Editing a nanobody against a protein adenylyltransferase

The target, a protein adenylyltransferase or one domain of it: MTERDEVLLVLKREVIGVKDRFGVKRIGLFGSVVRNEANHTSDLDILIEFDPATVSYQKYLDLEKFLQSLFTRPVEIVTTDGVSSYILPAISREVIWI

The starting nanobody (VHH): AVQLQASGGGFVQPGGSLRLSCAASGFTLSDYGMGWFRQAPGKEREFVSYIALRYGIPYYADSVKGRFTISRDNSKNTVYLQMNSLRAEDTATYYCAKNNEGYQGPGGRGMDYWGQGTQVTVSS

The site centred on a target loop running from Thr80 to Ile87, with an adjoining strand and a helix bearing Tyr57 and Tyr60. The nanobody's CDR2 loop gathered around target Asp81, its CDR3 reached across loop, strand and helix, and its framework Phe47 rested on target Tyr57. Numbering is sequential along each chain and follows no antibody scheme.

Every structure and every change in binding described here was computed, and none was measured. Each design was compared with the parent sequence, meaning the best one up to that point.

The first design changed Ile57 to Lys in CDR2, where the isoleucine lay against target Asp81. Predicted affinity fell, and no reliable pose emerged. A lysine might have paired with the aspartate, but opposite charge apparently did not make up for the isoleucine's compact packing.

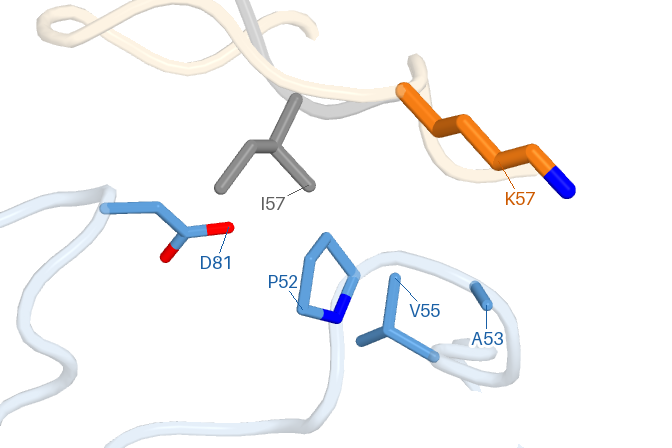
Ile57 to Lys, with the old side chain in gray, the new one in orange, and target residues including Pro52, Val55 and Asp81 in blue. Each close-up shows one of several predicted models, with close polar atoms joined by dashes; the text follows the consensus of the predictions, so the two can differ.

The next combined Arg54 to Asn, Pro106 to Tyr and Gly107 to Met. In CDR2, Arg54 packed against target Asp81, shared a backbone hydrogen bond with it, and bonded to the backbone of target Val83. In CDR3, Pro106 sat on target Tyr57 and Tyr60, and Gly107 grazed the former. The design ranked far worse. It could not be placed with confidence, and no single edit could be blamed.

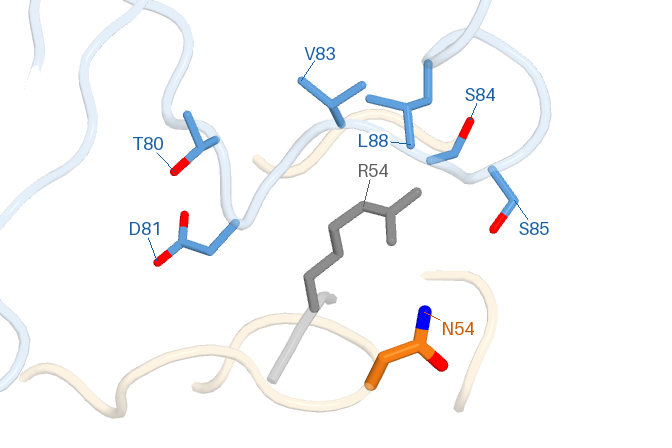
Arg54 to Asn, laid onto the parent's pose near target Asp81 and Val83.

Leu53 to Tyr, Arg54 to Thr and Tyr103 to Asp came together. Leu53, like Arg54, paired its backbone with target Asp81, and it also touched target Ser84. Tyr103 in CDR3 lay among target Phe30, Val78, Ile87 and Ile91. Predicted affinity fell sharply, leaving no dependable pose. A carboxylate among those nonpolar residues was plausibly costly, though the CDR2 edits may have contributed.

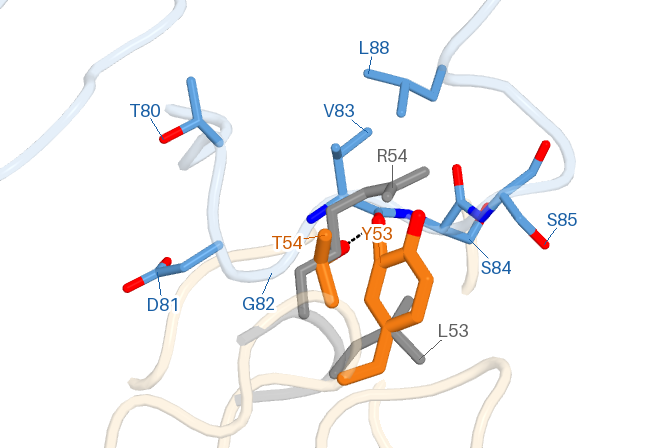
Leu53 to Tyr and Arg54 to Thr beside target Asp81, Val83 and Ser84.

Tyr59 to His altered a CDR2 residue that leaned on target Val55 and hydrogen-bonded to target Asp81. This design was predicted to bind far more weakly. Its pose was uncertain, but the shorter histidine may have been unable to serve both partners.

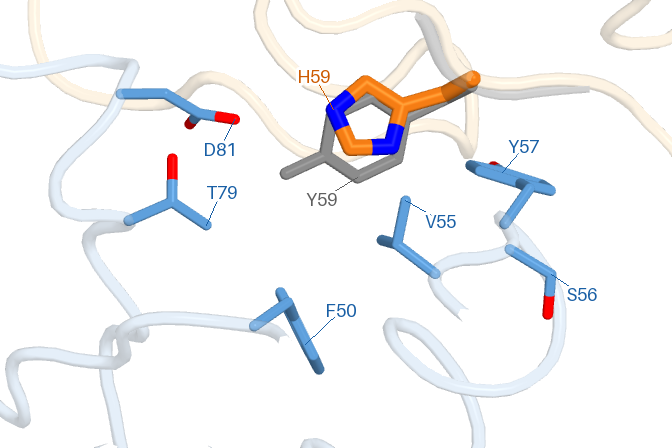
Tyr59 to His, overlaid on the parent's pose near target Val55 and Asp81.

Arg54 to Phe put an aromatic ring where arginine met target Asp81 and Val83. It ranked far worse and gave no trustworthy pose. A rigid ring may have fitted poorly where a flexible chain had lain.

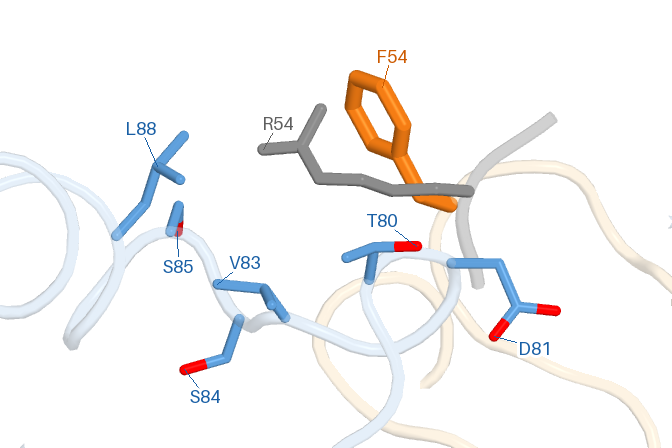
Arg54 to Phe with target Asp81, Val83 and Ser85.

Tyr59 to Asn offered a small amide in place of the phenol spanning target Val55 and Asp81. Predicted affinity fell steeply, with no clear placement. Asparagine can donate a hydrogen bond, but it probably lacked the reach and the packing surface.

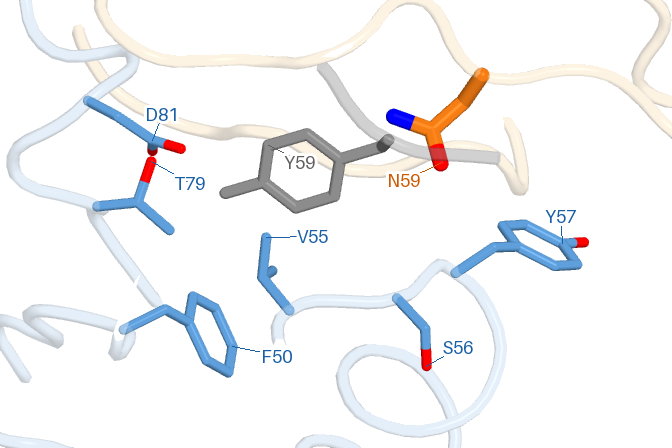
Tyr59 to Asn with target Phe50, Val55 and Asp81.

Tyr59 to Thr set a short, hydroxyl-bearing side chain at the same contact with target Val55 and Asp81. The design ranked far worse, and its pose was unresolved. A hydroxyl alone seemed insufficient without a ring to hold it out toward the aspartate.

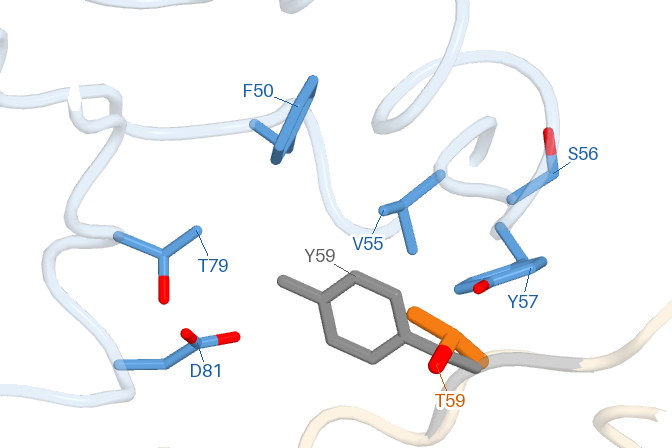
Tyr59 to Thr, placed on the parent's pose beside target Val55 and Asp81.

Arg54 to Leu brought an aliphatic side chain to the position touching target Asp81 and Val83. Predicted affinity was essentially unchanged, and the edit was not kept. Leucine preserved the backbone bond and packing with target Asp81 but lost the bond to Val83, while binder Gln104 gained a backbone hydrogen bond to target Thr79. The arginine's charge therefore appeared dispensable.

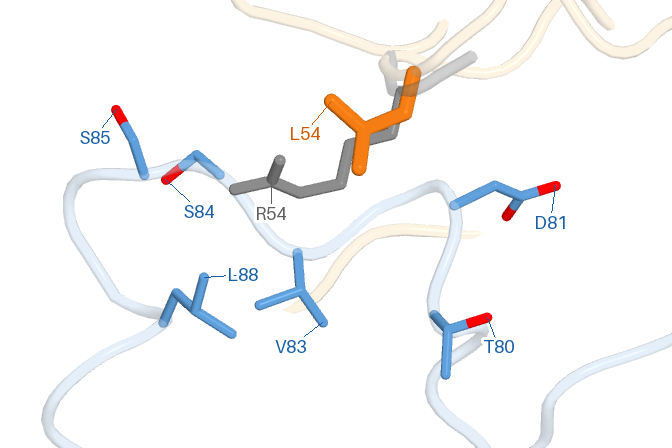
Arg54 to Leu near target Thr80, Asp81 and Val83.

Another design joined Leu53 to Pro, Arg54 to Gly and Pro106 to Leu, altering both backbone partners of target Asp81 and the residue on target Tyr57 and Tyr60. It was predicted to bind much more weakly and had no convincing pose. Proline lacks a backbone NH and glycine adds flexibility, so CDR2 may have been disturbed, but the edits were not tested separately.

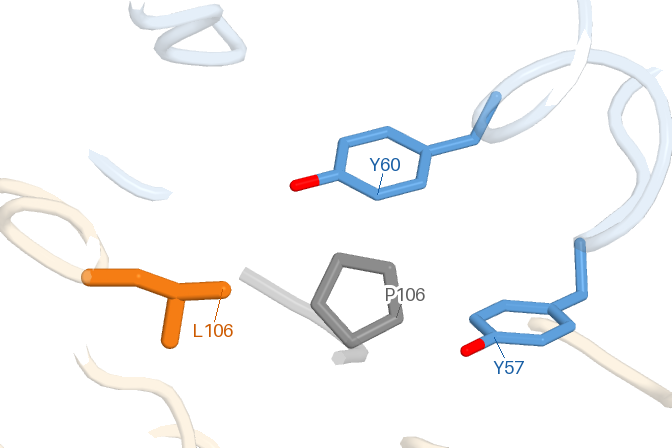
Pro106 to Leu, laid onto the parent's pose against target Tyr57 and Tyr60.

Ala52 to Tyr enlarged a CDR2 residue that nestled against target Asp81. The design ranked far worse. No reliable pose was found, and the likeliest explanation was too little room for a ring.

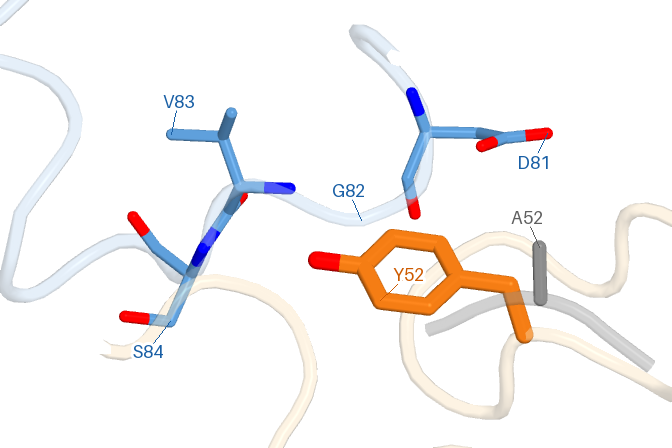
Ala52 to Tyr, overlaid on the parent's pose by target Asp81 through Ser84.

Ile57 to Tyr placed a ring at another position packed against target Asp81. Predicted affinity fell, and the pose was again uncertain. Together with the lysine result, this suggested a preference for a compact side chain here.

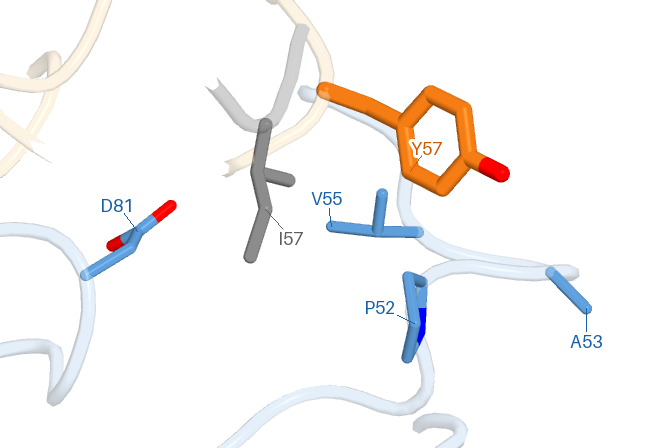
Ile57 to Tyr near target Pro52, Val55 and Asp81.

In CDR3, Gly102 to Tyr added a side chain where glycine only brushed target Gly82 and Ile87. Predicted affinity rose, and this became the parent sequence. The new ring packed against target Tyr86, and binder Tyr55 came onto target Asp81. Binder Tyr103 traded target Phe30, Ile87 and Ile91 for Glu76. The added aromatic contact plausibly outweighed those losses.

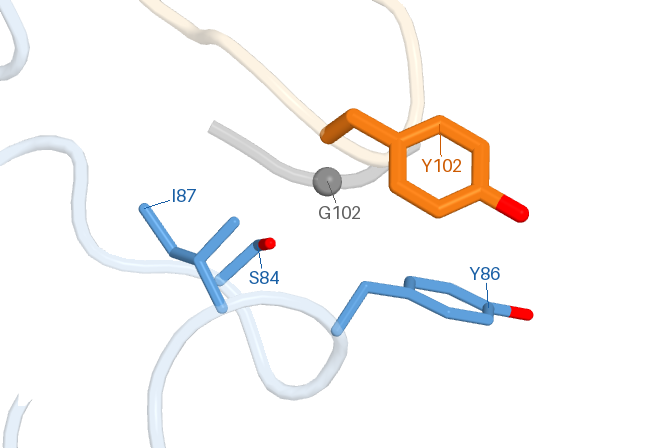
Gly102 to Tyr with target Ser84, Tyr86 and Ile87.

Leu53 to Tyr, Ile57 to Thr and Tyr102 to Gly followed. Leu53 had bonded to the backbone of target Asp81 and touched target Gly82 and Ser84, while Ile57 lay on target Asp81 and Tyr102 on target Tyr86. The design ranked far worse. Tyr53 met target Gly82 and bonded to the Val83 backbone instead of Asp81, Thr57 hydrogen-bonded to target Asp81, and Gly102 merely skimmed target Ser84 and Ile87. Undoing the previous gain probably explained part of the fall.

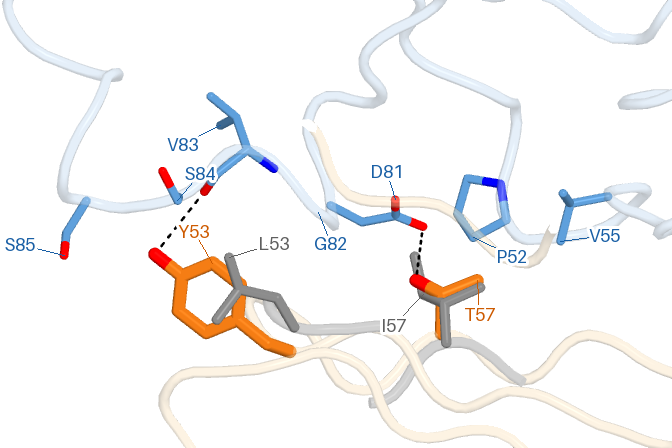
Leu53 to Tyr and Ile57 to Thr around target Asp81, Gly82 and Val83.

Gly107 to Arg changed a CDR3 residue that scarcely reached target Tyr60. The design was predicted to bind more tightly and was carried forward. Arginine lay along target Tyr57, Tyr60 and Leu61 and formed a salt bridge with Glu64 on the same helix. Either the packing or the charge pair could have helped.

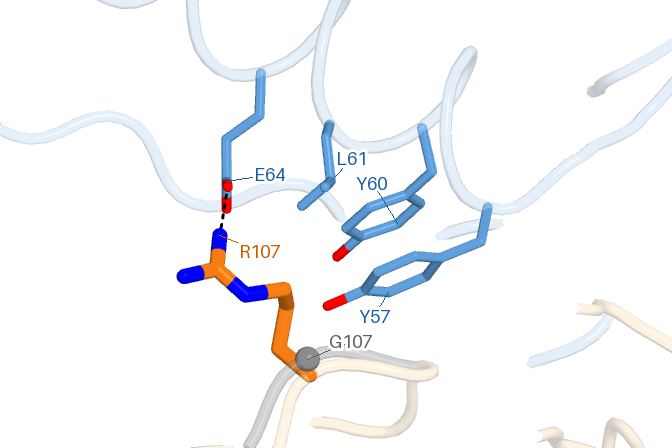
Gly107 to Arg with target Tyr57, Tyr60, Leu61 and Glu64.

Next came Tyr55 to His and Tyr59 to Ile in CDR2, with Arg109 to His in CDR3. Tyr55 had rested on target Asp81, Tyr59 had spanned target Val55 and Asp81, and Arg109 had made salt bridges with target Glu64 and Glu76. Predicted affinity fell a long way. His55 held no steady contact, His109 only grazed target Glu64, and Ile59 touched target Val55, Ser56 and Tyr57 without bonding to Asp81. Binder Leu53 gained target Val83, but Arg54 lost its backbone bond to the aspartate and Ile57 its packing there. The loosening around target Asp81 and the lost salt bridges were both plausible causes.

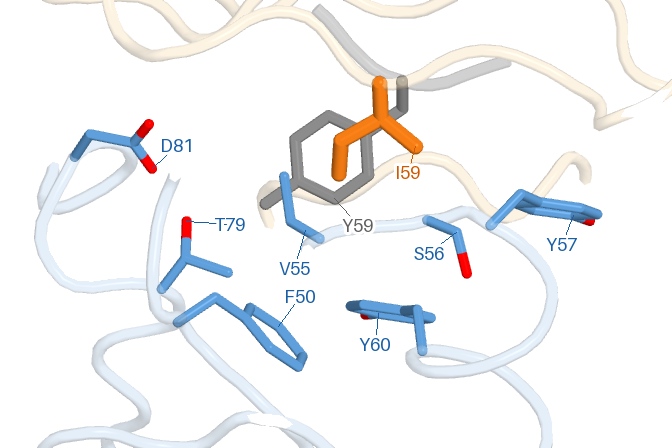
Tyr59 to Ile with target Val55, Ser56, Tyr57 and Asp81.

Pro58 to Thr in CDR2 was combined with Glu101 to Pro and Gly105 to Ser in CDR3. Pro58 had brushed target Val55, Glu101 had made a backbone hydrogen bond to target Ser84, and Gly105 had no lasting contact. The design ranked better and became the parent sequence. Thr58 and Pro101 kept the earlier contacts, and Ser105 lightly touched target Tyr60, so the contacts did not explain the gain. Proline may have stiffened CDR3, but no edit was isolated.

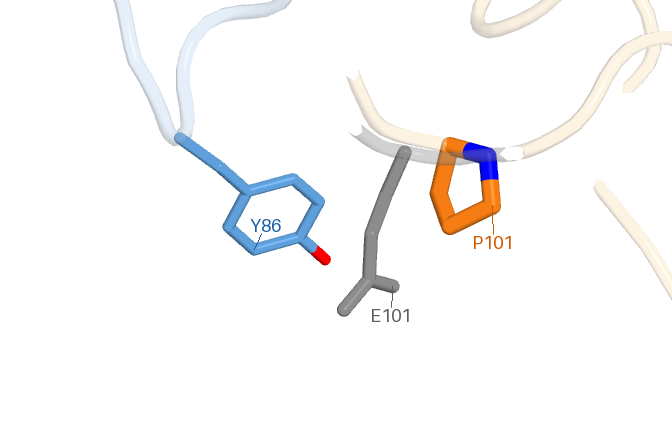
Glu101 to Pro near target Tyr86.

Leu53 to His replaced the residue that lay on target Ser84 and shared a backbone bond with target Asp81. It ranked about the same, and the parent sequence stayed. Histidine packed against target Gly82 and bonded to the Val83 backbone, while binder positions 53 and 54 both lost their backbone bonds to target Asp81. The new contacts may have offset the old.

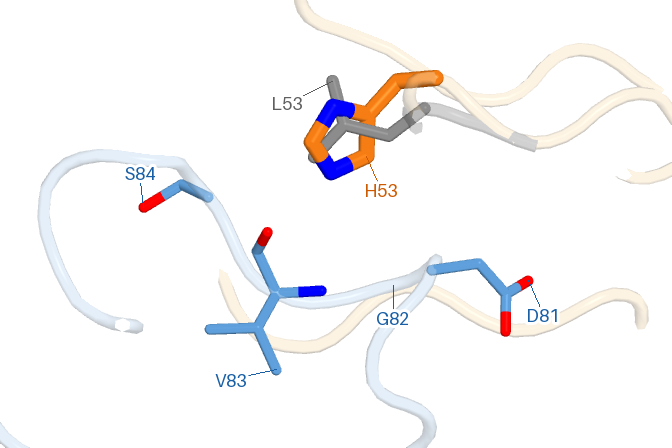
Leu53 to His beside target Asp81, Gly82, Val83 and Ser84.

Ser105 to Ile enlarged a residue in glancing contact with target Tyr60. The design was predicted to bind more weakly. Isoleucine only skimmed target Tyr60 and Ile77. Binder Tyr59 shifted its packing from target Asp81 to Ser56 and Tyr57, and binder Ile57 gained target Val55. The bulk may have nudged the interface without earning a firm contact of its own.

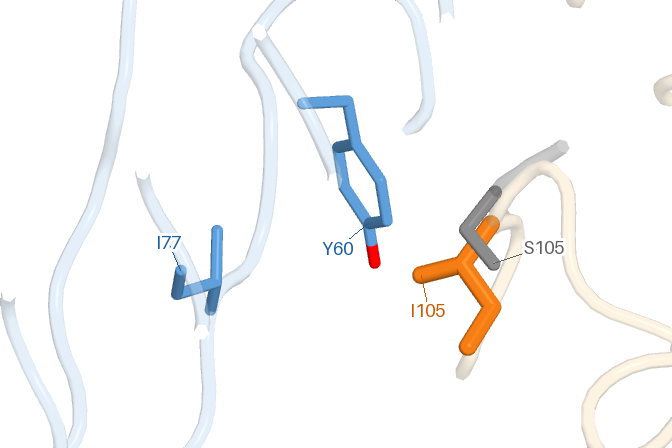
Ser105 to Ile with target Tyr60 and Ile77.

Arg107 to Val shortened the side chain that lay on target Tyr60 and Leu61 and paired with target Glu64. Predicted affinity held roughly level, and the edit was not adopted. Valine retained only the Tyr60 contact, binder Ser105 settled onto that same ring, and binder Tyr59 lost its packing on target Asp81. Covering target Tyr60 thus seemed to matter more than this salt bridge.

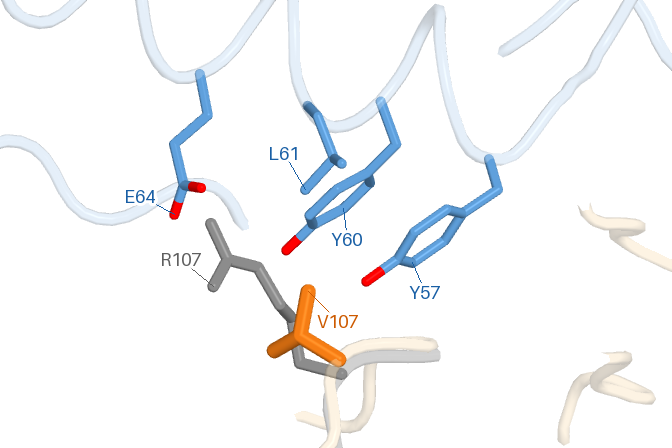
Arg107 to Val with target Tyr57, Tyr60, Leu61 and Glu64.

The best design overall carried Pro58 to Thr, Glu101 to Pro, Gly102 to Tyr, Gly105 to Ser and Gly107 to Arg. It ranked far better than the start, and its interface was modelled with confidence.

Its sequence: AVQLQASGGGFVQPGGSLRLSCAASGFTLSDYGMGWFRQAPGKEREFVSYIALRYGITYYADSVKGRFTISRDNSKNTVYLQMNSLRAEDTATYYCAKNNPYYQSPRGRGMDYWGQGTQVTVSS

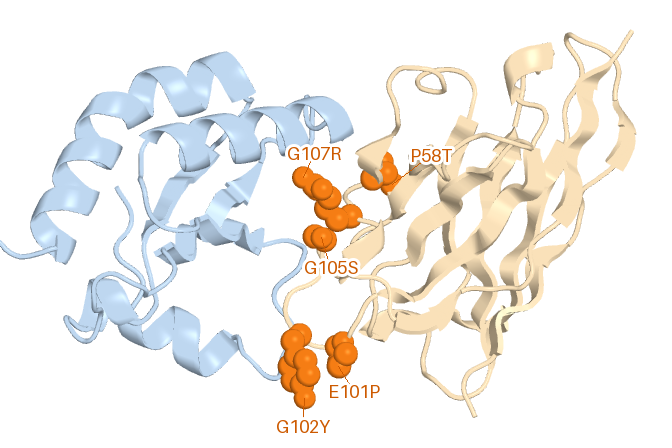
The whole final complex, with the target in pale blue, the binder in pale orange and the side chains that differ from the start as orange spheres.

The predictions favored a binder that enclosed target Asp81 with CDR2: a small Ala52, a compact Ile57, and Tyr59 with both its ring and its hydroxyl. Positions 53 and 54 supplied backbone bonds and allowed some variety, with histidine tolerated at 53 and leucine at 54. In CDR3, they favored replacing glycines with side chains that met the target's tyrosines, namely a tyrosine at 102 for Tyr86 and arginine or valine at 107 for Tyr60. Thr58, Pro101 and Ser105 were favored as a set.

The modelled interface also rested on Phe47 and Pro106 against target Tyr57, Tyr103 against target Val78 and Ile87, Gln104 bonded to target Gly82, and Arg109 paired with target Glu64, though none of these was edited alone. The predictions argued against shortening Tyr59, against tyrosine at 52 or 57, and against phenylalanine at 54, lysine at 57 and isoleucine at 105. On this surface, a close fit appeared to count for more than an added opposite charge.